Client: A phenylalanine sits in a loop at this site on the target, UniProt Q9YDZ1, beside helices rich in charged residues. How does my minibinder meet it?

Target: MVQGLPGEFEDYLYRVIASLYRYAERLVVVDYPSSPTRRSIDLIVSLPGSRVVLIKAIYDASLISKKEVEELSAVANSLGVSAVIIAERMGREDLLTGVVYDRYGVNMVNLETFENFVSGREEVYVTRYKDIYTVSISSEKLREKRLEKGLSLGHLAYMLKTSRKSIYEYERGVMSPSVEKAEKLVDILGEEILEPIDILTSPRKPVSKRDFDKPEEALVGEKLLELGFKVSHAKRTVVDLVAGRSGEEGVGSRIMIVVKRSREGRERMMSRIMKGVKMGSILSSSLYAVVNREEKSLIKDIDYTKTIVKDVREFINDVSRGRVEENEE

Starting binder: SPEELREAIRRIYEAIRIVLEAFELEEQGRLEEAMEKYREAVRILEEVLKELEKVLPRIDSEEERKAVERVIEFLREAIEIYLEFVEELEKQLGE

Folding the sequences together gives this model.
Amino acid sequence: MVQGLPGEFEDYLYRVIASLYRYAERLVVVDYPSSPTRRSIDLIVSLPGSRVVLIKAIYDASLISKKEVEELSAVANSLGVSAVIIAERMGREDLLTGVVYDRYGVNMVNLETFENFVSGREEVYVTRYKDIYTVSISSEKLREKRLEKGLSLGHLAYMLKTSRKSIYEYERGVMSPSVEKAEKLVDILGEEILEPIDILTSPRKPVSKRDFDKPEEALVGEKLLELGFKVSHAKRTVVDLVAGRSGEEGVGSRIMIVVKRSREGRERMMSRIMKGVKMGSILSSSLYAVVNREEKSLIKDIDYTKTIVKDVREFINDVSRGRVEENEE
Amino acid sequence: SPEELREAIRRIYEAIRIVLEAFELEEQGRLEEAMEKYREAVRILEEVLKELEKVLPRIDSEEERKAVERVIEFLREAIEIYLEFVEELEKQLGE
Repeated sequence: MVQGLPGEFEDYLYRVIASLYRYAERLVVVDYPSSPTRRSIDLIVSLPGSRVVLIKAIYDASLISKKEVEELSAVANSLGVSAVIIAERMGREDLLTGVVYDRYGVNMVNLETFENFVSGREEVYVTRYKDIYTVSISSEKLREKRLEKGLSLGHLAYMLKTSRKSIYEYERGVMSPSVEKAEKLVDILGEEILEPIDILTSPRKPVSKRDFDKPEEALVGEKLLELGFKVSHAKRTVVDLVAGRSGEEGVGSRIMIVVKRSREGRERMMSRIMKGVKMGSILSSSLYAVVNREEKSLIKDIDYTKTIVKDVREFINDVSRGRVEENEE
Repeated sequence: SPEELREAIRRIYEAIRIVLEAFELEEQGRLEEAMEKYREAVRILEEVLKELEKVLPRIDSEEERKAVERVIEFLREAIEIYLEFVEELEKQLGE
């Protein structure tokens, strides 16, 4: 509702930060835009094993819109990293510990669930799908254990008081059993049929739309797409464009771009550049400021070791030749 | 109409690709060919801008009107920028 309730929003964000710094190798707070309900990303954490996660942290997830979550999802997909929403409730409904929810194709969990998962204390098996809770089952283990017990689809269906079609669909991975049916399956076939959920997987429905506000941004984005990058244009975070391309041993390269926005003054652009440097450092991504001649005078005091300043032609020529300077350190 | 906006966006992408071709020609030192590509892109954008300006007063939906206005704003900025590319090349060729 009103941004003027900063203690409520900041209290929860600080709770999340306090919880996660024990497990994160690095943590960066993204505080742009200033309104918590208008930001797509609140935190970036690096977990052991070089797992980078973009986090939206908000006590009541009903306060963020589809636009914020779609941007979070698209940015994560383009950079080849994970995204998660950490929240305690969705409107009138409290989020249960040990349950994965969905918010516009992004996994959503409460803080306790996330903490238990990243610490290794608890696996997560349960998803809330529409109005029911379902359990993640290994289709292969389910079929294997059924055959070991000498049970037909019909016999197992009878024991669960369900249809043969349902058992068949479980074994094909098309459908997940309810908690009640999963408990019966475990009683009959053993816990080996359970499959832990990796809550840190890529977003399920990332749609990379061509959504650009500036002609320079459009040129850069289209060229990067031509070169095989996944590209997302962003409006609700510190950078205007993110791009990523897979390499032979994983993510090959990541690029983040700041472009001067309409009616944006020097101070705001410099603030976004400095915050983008922090974001880039944890993502091992180059940060570019794409500017024209007039704009170069606005940012001449910048630390060039952290930010690469180019005009559109220079940027396009460099990426066309495969010359993308990387920030070290 | 949604179809008119969708077609305008398609033509904008065409112009963008033509500008990228111009960048490549310019890097190769083919400045006259690059200049012609920039002018072609501007022509496309100017045509789209005129078409959208004619449609704008007849749009009833506030949401659709705002979407068209955003595209018009983009077009005006793009035309200005691409004309600067043309002017820079004209100065180089005149020298």

Consultant: Every structure and effect here is a computed prediction, without experimental confirmation. Binder Y13 and F74 flank that phenylalanine, target F212. The binder's first helix lies across target L219 and E222, and its third covers target P215. Residues numbered above 200 always belong to the target. Each mutant is built on the best binder so far, the parent.

Client: In the first helix, R10 has no lasting contact and R17 sits near the similarly charged R210. Classify the predicted effect of R10E with R17M on affinity: enhancing, neutral or detrimental?

Consultant: Neutral, so the parent stays. E10 finds no partner and M17 only grazes E222. Any repulsion from R210 apparently costs little.

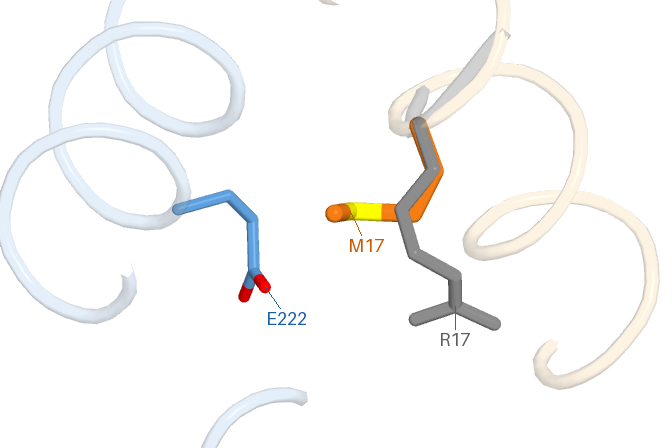
R17M beside target E222, with the old side chain gray, the new one orange and the target blue. Throughout, dashed lines are the polar contacts of just the one model drawn; the discussion ignores those that don't recur across predictions.

Client: E27, also in the first helix, forms a salt bridge with R321. Does R10E with E27M gain or lose predicted affinity?

Consultant: Neither. M27 rests against N317 and S320, and this packing may offset the lost bridge.

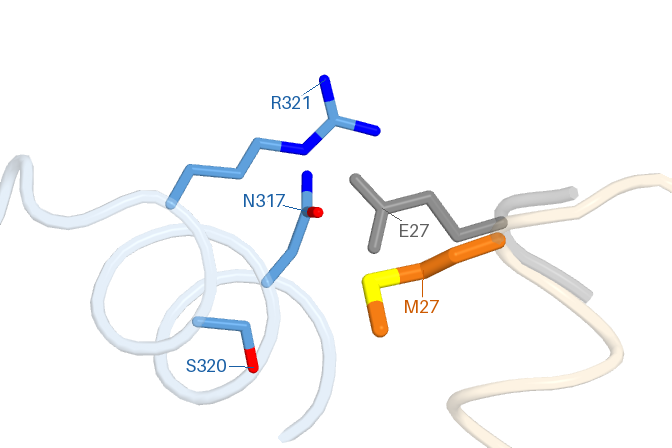
E27M with target N317, S320 and R321.

Client: E88, in the third helix, pairs with R313. Is E88M with R17M expected to increase affinity?

Consultant: No, a large decrease is expected, and the binder has no reliable placement. R17M is tolerated alongside R10E, so suspicion falls on losing the E88 salt bridge, although E88M is not tested alone.

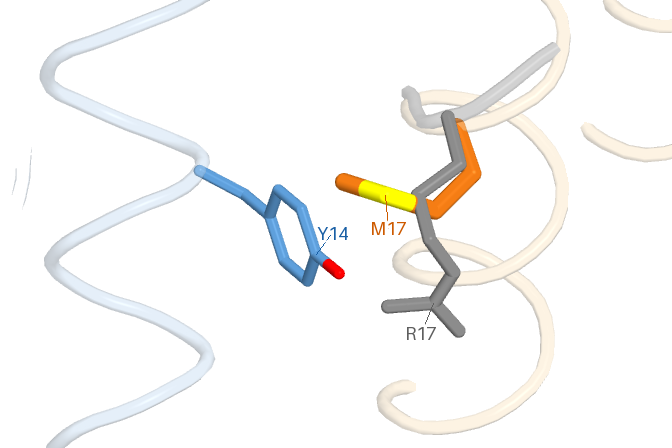
R17M with target Y14, the old binder overlaid on the new pose.

Client: First-helix L20 touches L219, E222, K223 and I316. How would you classify L20I with R10E?

Consultant: Enhancing, by prediction, and this becomes the parent. I20 keeps E222 and K223, while E10 still has no partner. Binder R17 now lies against E222, and Y13 loses its hydrogen bond to the R210 backbone. Isoleucine branches nearer the backbone and may reseat the helix, but the contacts don't clearly explain the gain.

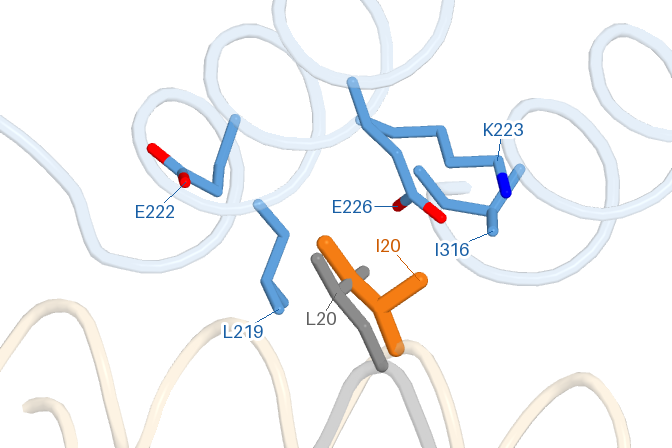
L20I with target L219, E222, K223, E226 and I316.

Client: A78 and I81, in the third helix, both touch P215. Does A78L with I81R gain or lose affinity?

Consultant: Predicted affinity is about unchanged. Both still touch P215, and R81 adds a salt bridge to E216 and a hydrogen bond to N292. Binder E27 loses its bridge to R321, perhaps cancelling the benefit.

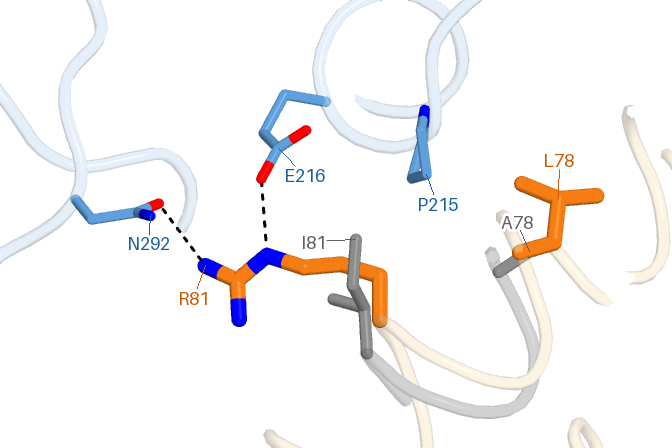
I81R and A78L with target P215, E216 and N292.

Client: In the parent, E27 hydrogen-bonds to N317 and pairs with R321. Is E27K expected to increase affinity?

Consultant: No, a large decrease is expected. K27 only brushes N317, S320 and R321. This lone mutation puts a positive charge beside an arginine, probably turning attraction into repulsion. That would explain why uncharged methionine is tolerated here and lysine is not.

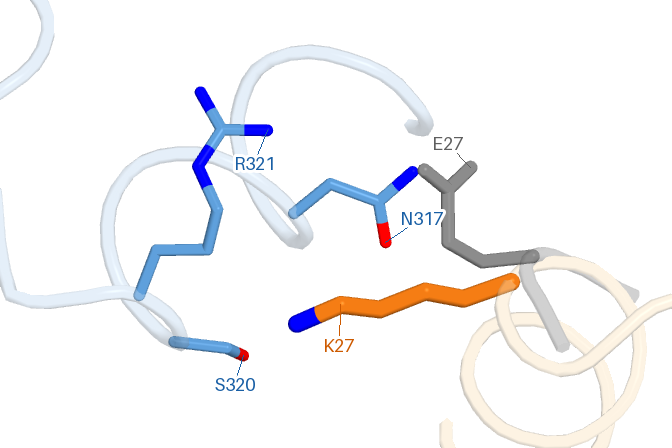
E27K with target N317, S320 and R321.

Client: In the third helix, V71 has no stable contact and I81 touches P215. Is V71I with I81L enhancing, neutral or detrimental?

Consultant: Enhancing in the prediction, and both carry forward. L81 reaches E216 as well as P215, binder F85 takes over V312 from F23, and I71 has no regular partner. Leucine's shape may fit this spot better, though the mutations are not separated.

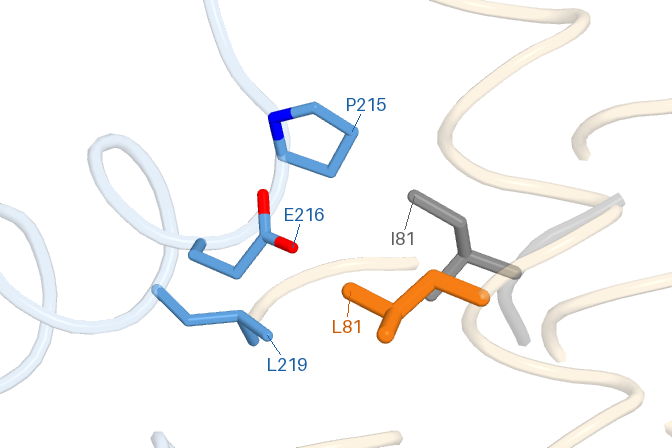
I81L with target P215, E216 and L219.

Client: Neither I71 nor E84, further along that helix, holds the target. Does I71V with E84Y gain or lose affinity?

Consultant: Neither, as modelled. Y84 hydrogen-bonds to E294, while binder E26 loses its bridge to R313, possibly an even trade. V71 has no partner, and tolerating its return hints that L81 matters more in the previous gain.

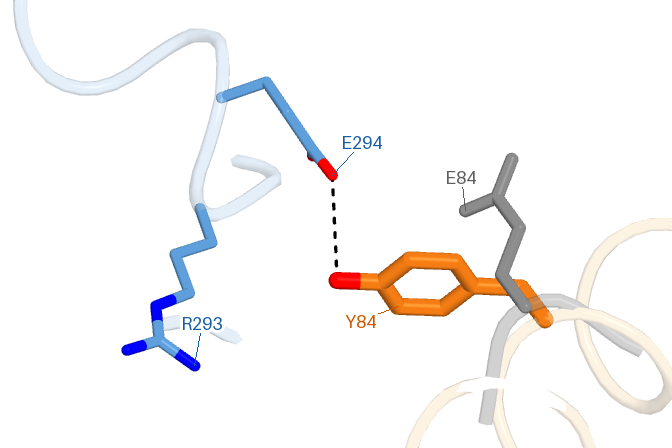
E84Y with target R293 and E294.

Client: I20 touches E222 and K223, and third-helix Y82 grazes L219. Should I expect I20M, I71V and Y82W together to increase affinity?

Consultant: No, expect a decrease. M20 extends to L219 and E226, and W82 presses on L219, but binder I16 loses A218 and L219. The added bulk may crowd I16 away, so new contacts need not mean a better fit.

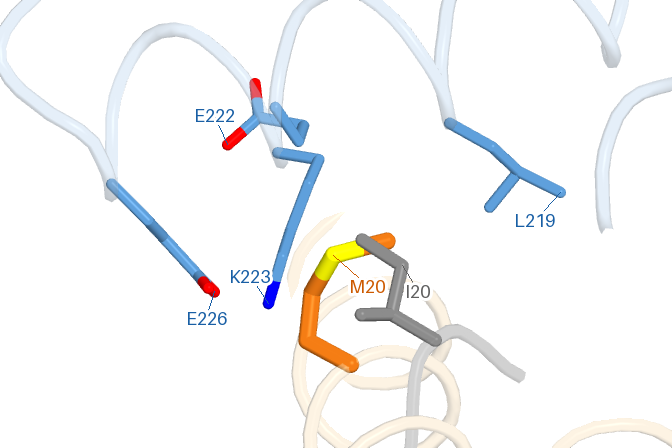
I20M with target L219, E222, K223 and E226.

Client: Classify I20L, again at the residue facing E222 and K223, with K66E, at a third-helix position lacking a partner.

Consultant: Neutral for predicted affinity. L20 regains L219 and I316, binder R17 loses its salt bridge to E222, and E66 stays free. Either isomer seems to serve at position 20 here, which cautions against crediting the earlier gain to isoleucine alone.

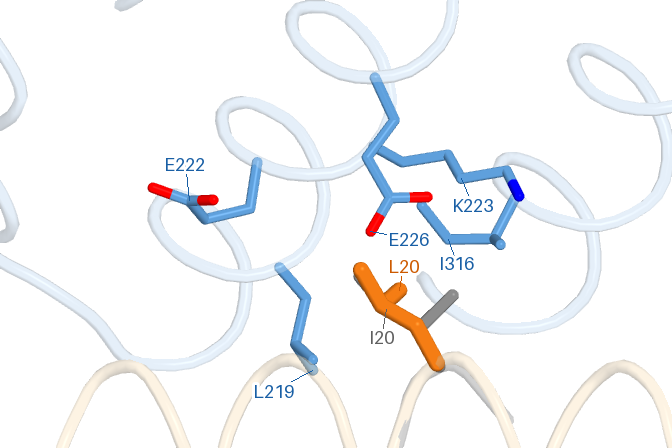
I20L with target L219, E222, K223, E226 and I316.

Client: First-helix L25 makes no lasting contact. Does L25R gain or lose affinity?

Consultant: Neither; computed affinity is about the same. R25 doesn't engage the target either, which probably explains the tolerance.

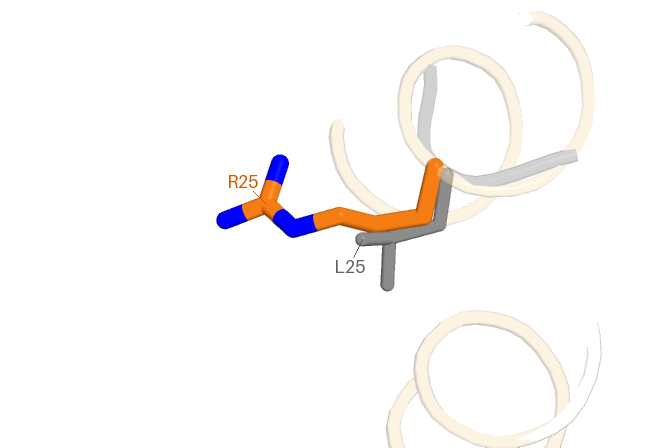
L25R, with no target residue near enough to draw.

Client: First-helix I9 has no stable contact, nor does I71, while I20 meets E222 and K223. Is I9F with I20M and I71V expected to increase affinity?

Consultant: No, little change is expected. F9 and V71 stay unengaged, and M20 again adds L219 and E226. The mutant with Y82W in place of I9F fares worse, which points to tryptophan as the likely liability there.

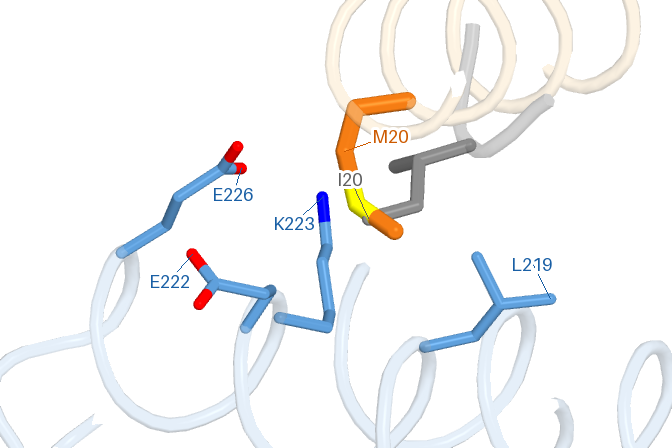
I20M among target L219, E222, K223 and E226.

Client: In the third helix, A67 has no partner, while F74 touches F212, K214, P215 and A218. How do you classify A67Y with F74Y?

Consultant: Slightly enhancing, by prediction, and it becomes the parent. Y74 keeps those contacts, while Y67 lies against K209 and hydrogen-bonds to the R210 backbone. Binder I9 and I71 now meet F212. Fuller coverage of the loop may help, though neither tyrosine is tested alone.

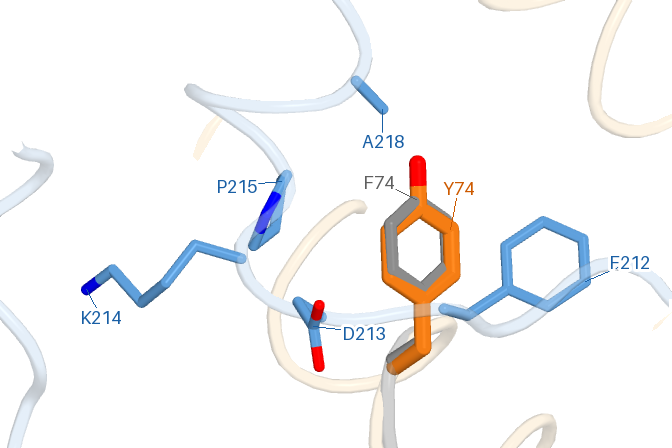
F74Y with target F212, D213, K214, P215 and A218.

Client: I9 now touches F212, and V19, in the same helix, touches L219. Does I9L with V19Y gain or lose affinity?

Consultant: It loses a great deal of predicted affinity, with no dependable pose from which to read contacts. Tyrosine may be too large for valine's space against L219, but I9L could contribute.

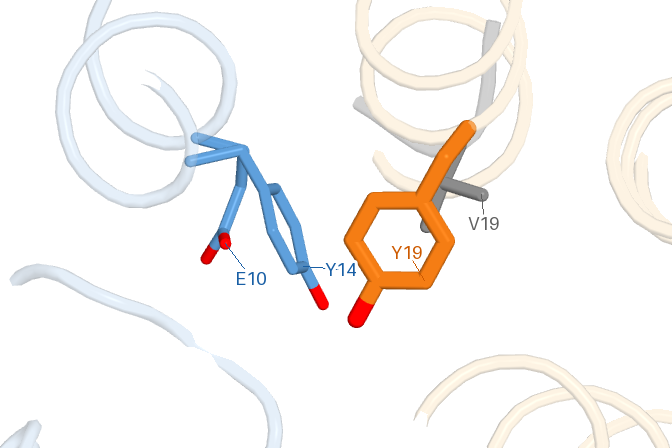
V19Y with target E10 and Y14, the old binder overlaid on the new pose.

Client: Which design is best overall?

Consultant: The parent carrying R10E, L20I, A67Y, V71I, F74Y and I81L. It is predicted to bind far better than the start, with a confidently modelled interface.

Final binder: SPEELREAIERIYEAIRIVIEAFELEEQGRLEEAMEKYREAVRILEEVLKELEKVLPRIDSEEERKYVERIIEYLREAIELYLEFVEELEKQLGE

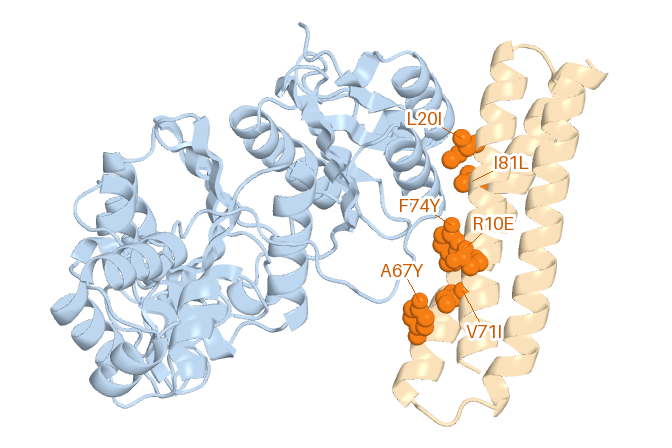
The final complex, with the target pale blue, the binder pale orange and side chains that differ from the start as orange spheres.

Client: What does this target want from a binder?

Consultant: The predictions favor a closely fitted nonpolar center with charged edges. Around target F212, they favor isoleucines at binder positions 9, 12 and 71 and aromatic rings at 13 and 74, with Y67 reaching further along the loop. Binder I16, V19 and F23 cover L219, isoleucine or leucine suits position 20, and A78 and L81 cover P215.

At the edges, they favor glutamates facing target arginines: E26 and E88 toward R313, E88 also toward R293, and E27 toward R321. They argue most directly against lysine at 27. Less certainly, because those mutations come in combinations, they disfavor removing the charge at 88 or crowding L219 with tyrosine at 19 or tryptophan at 82.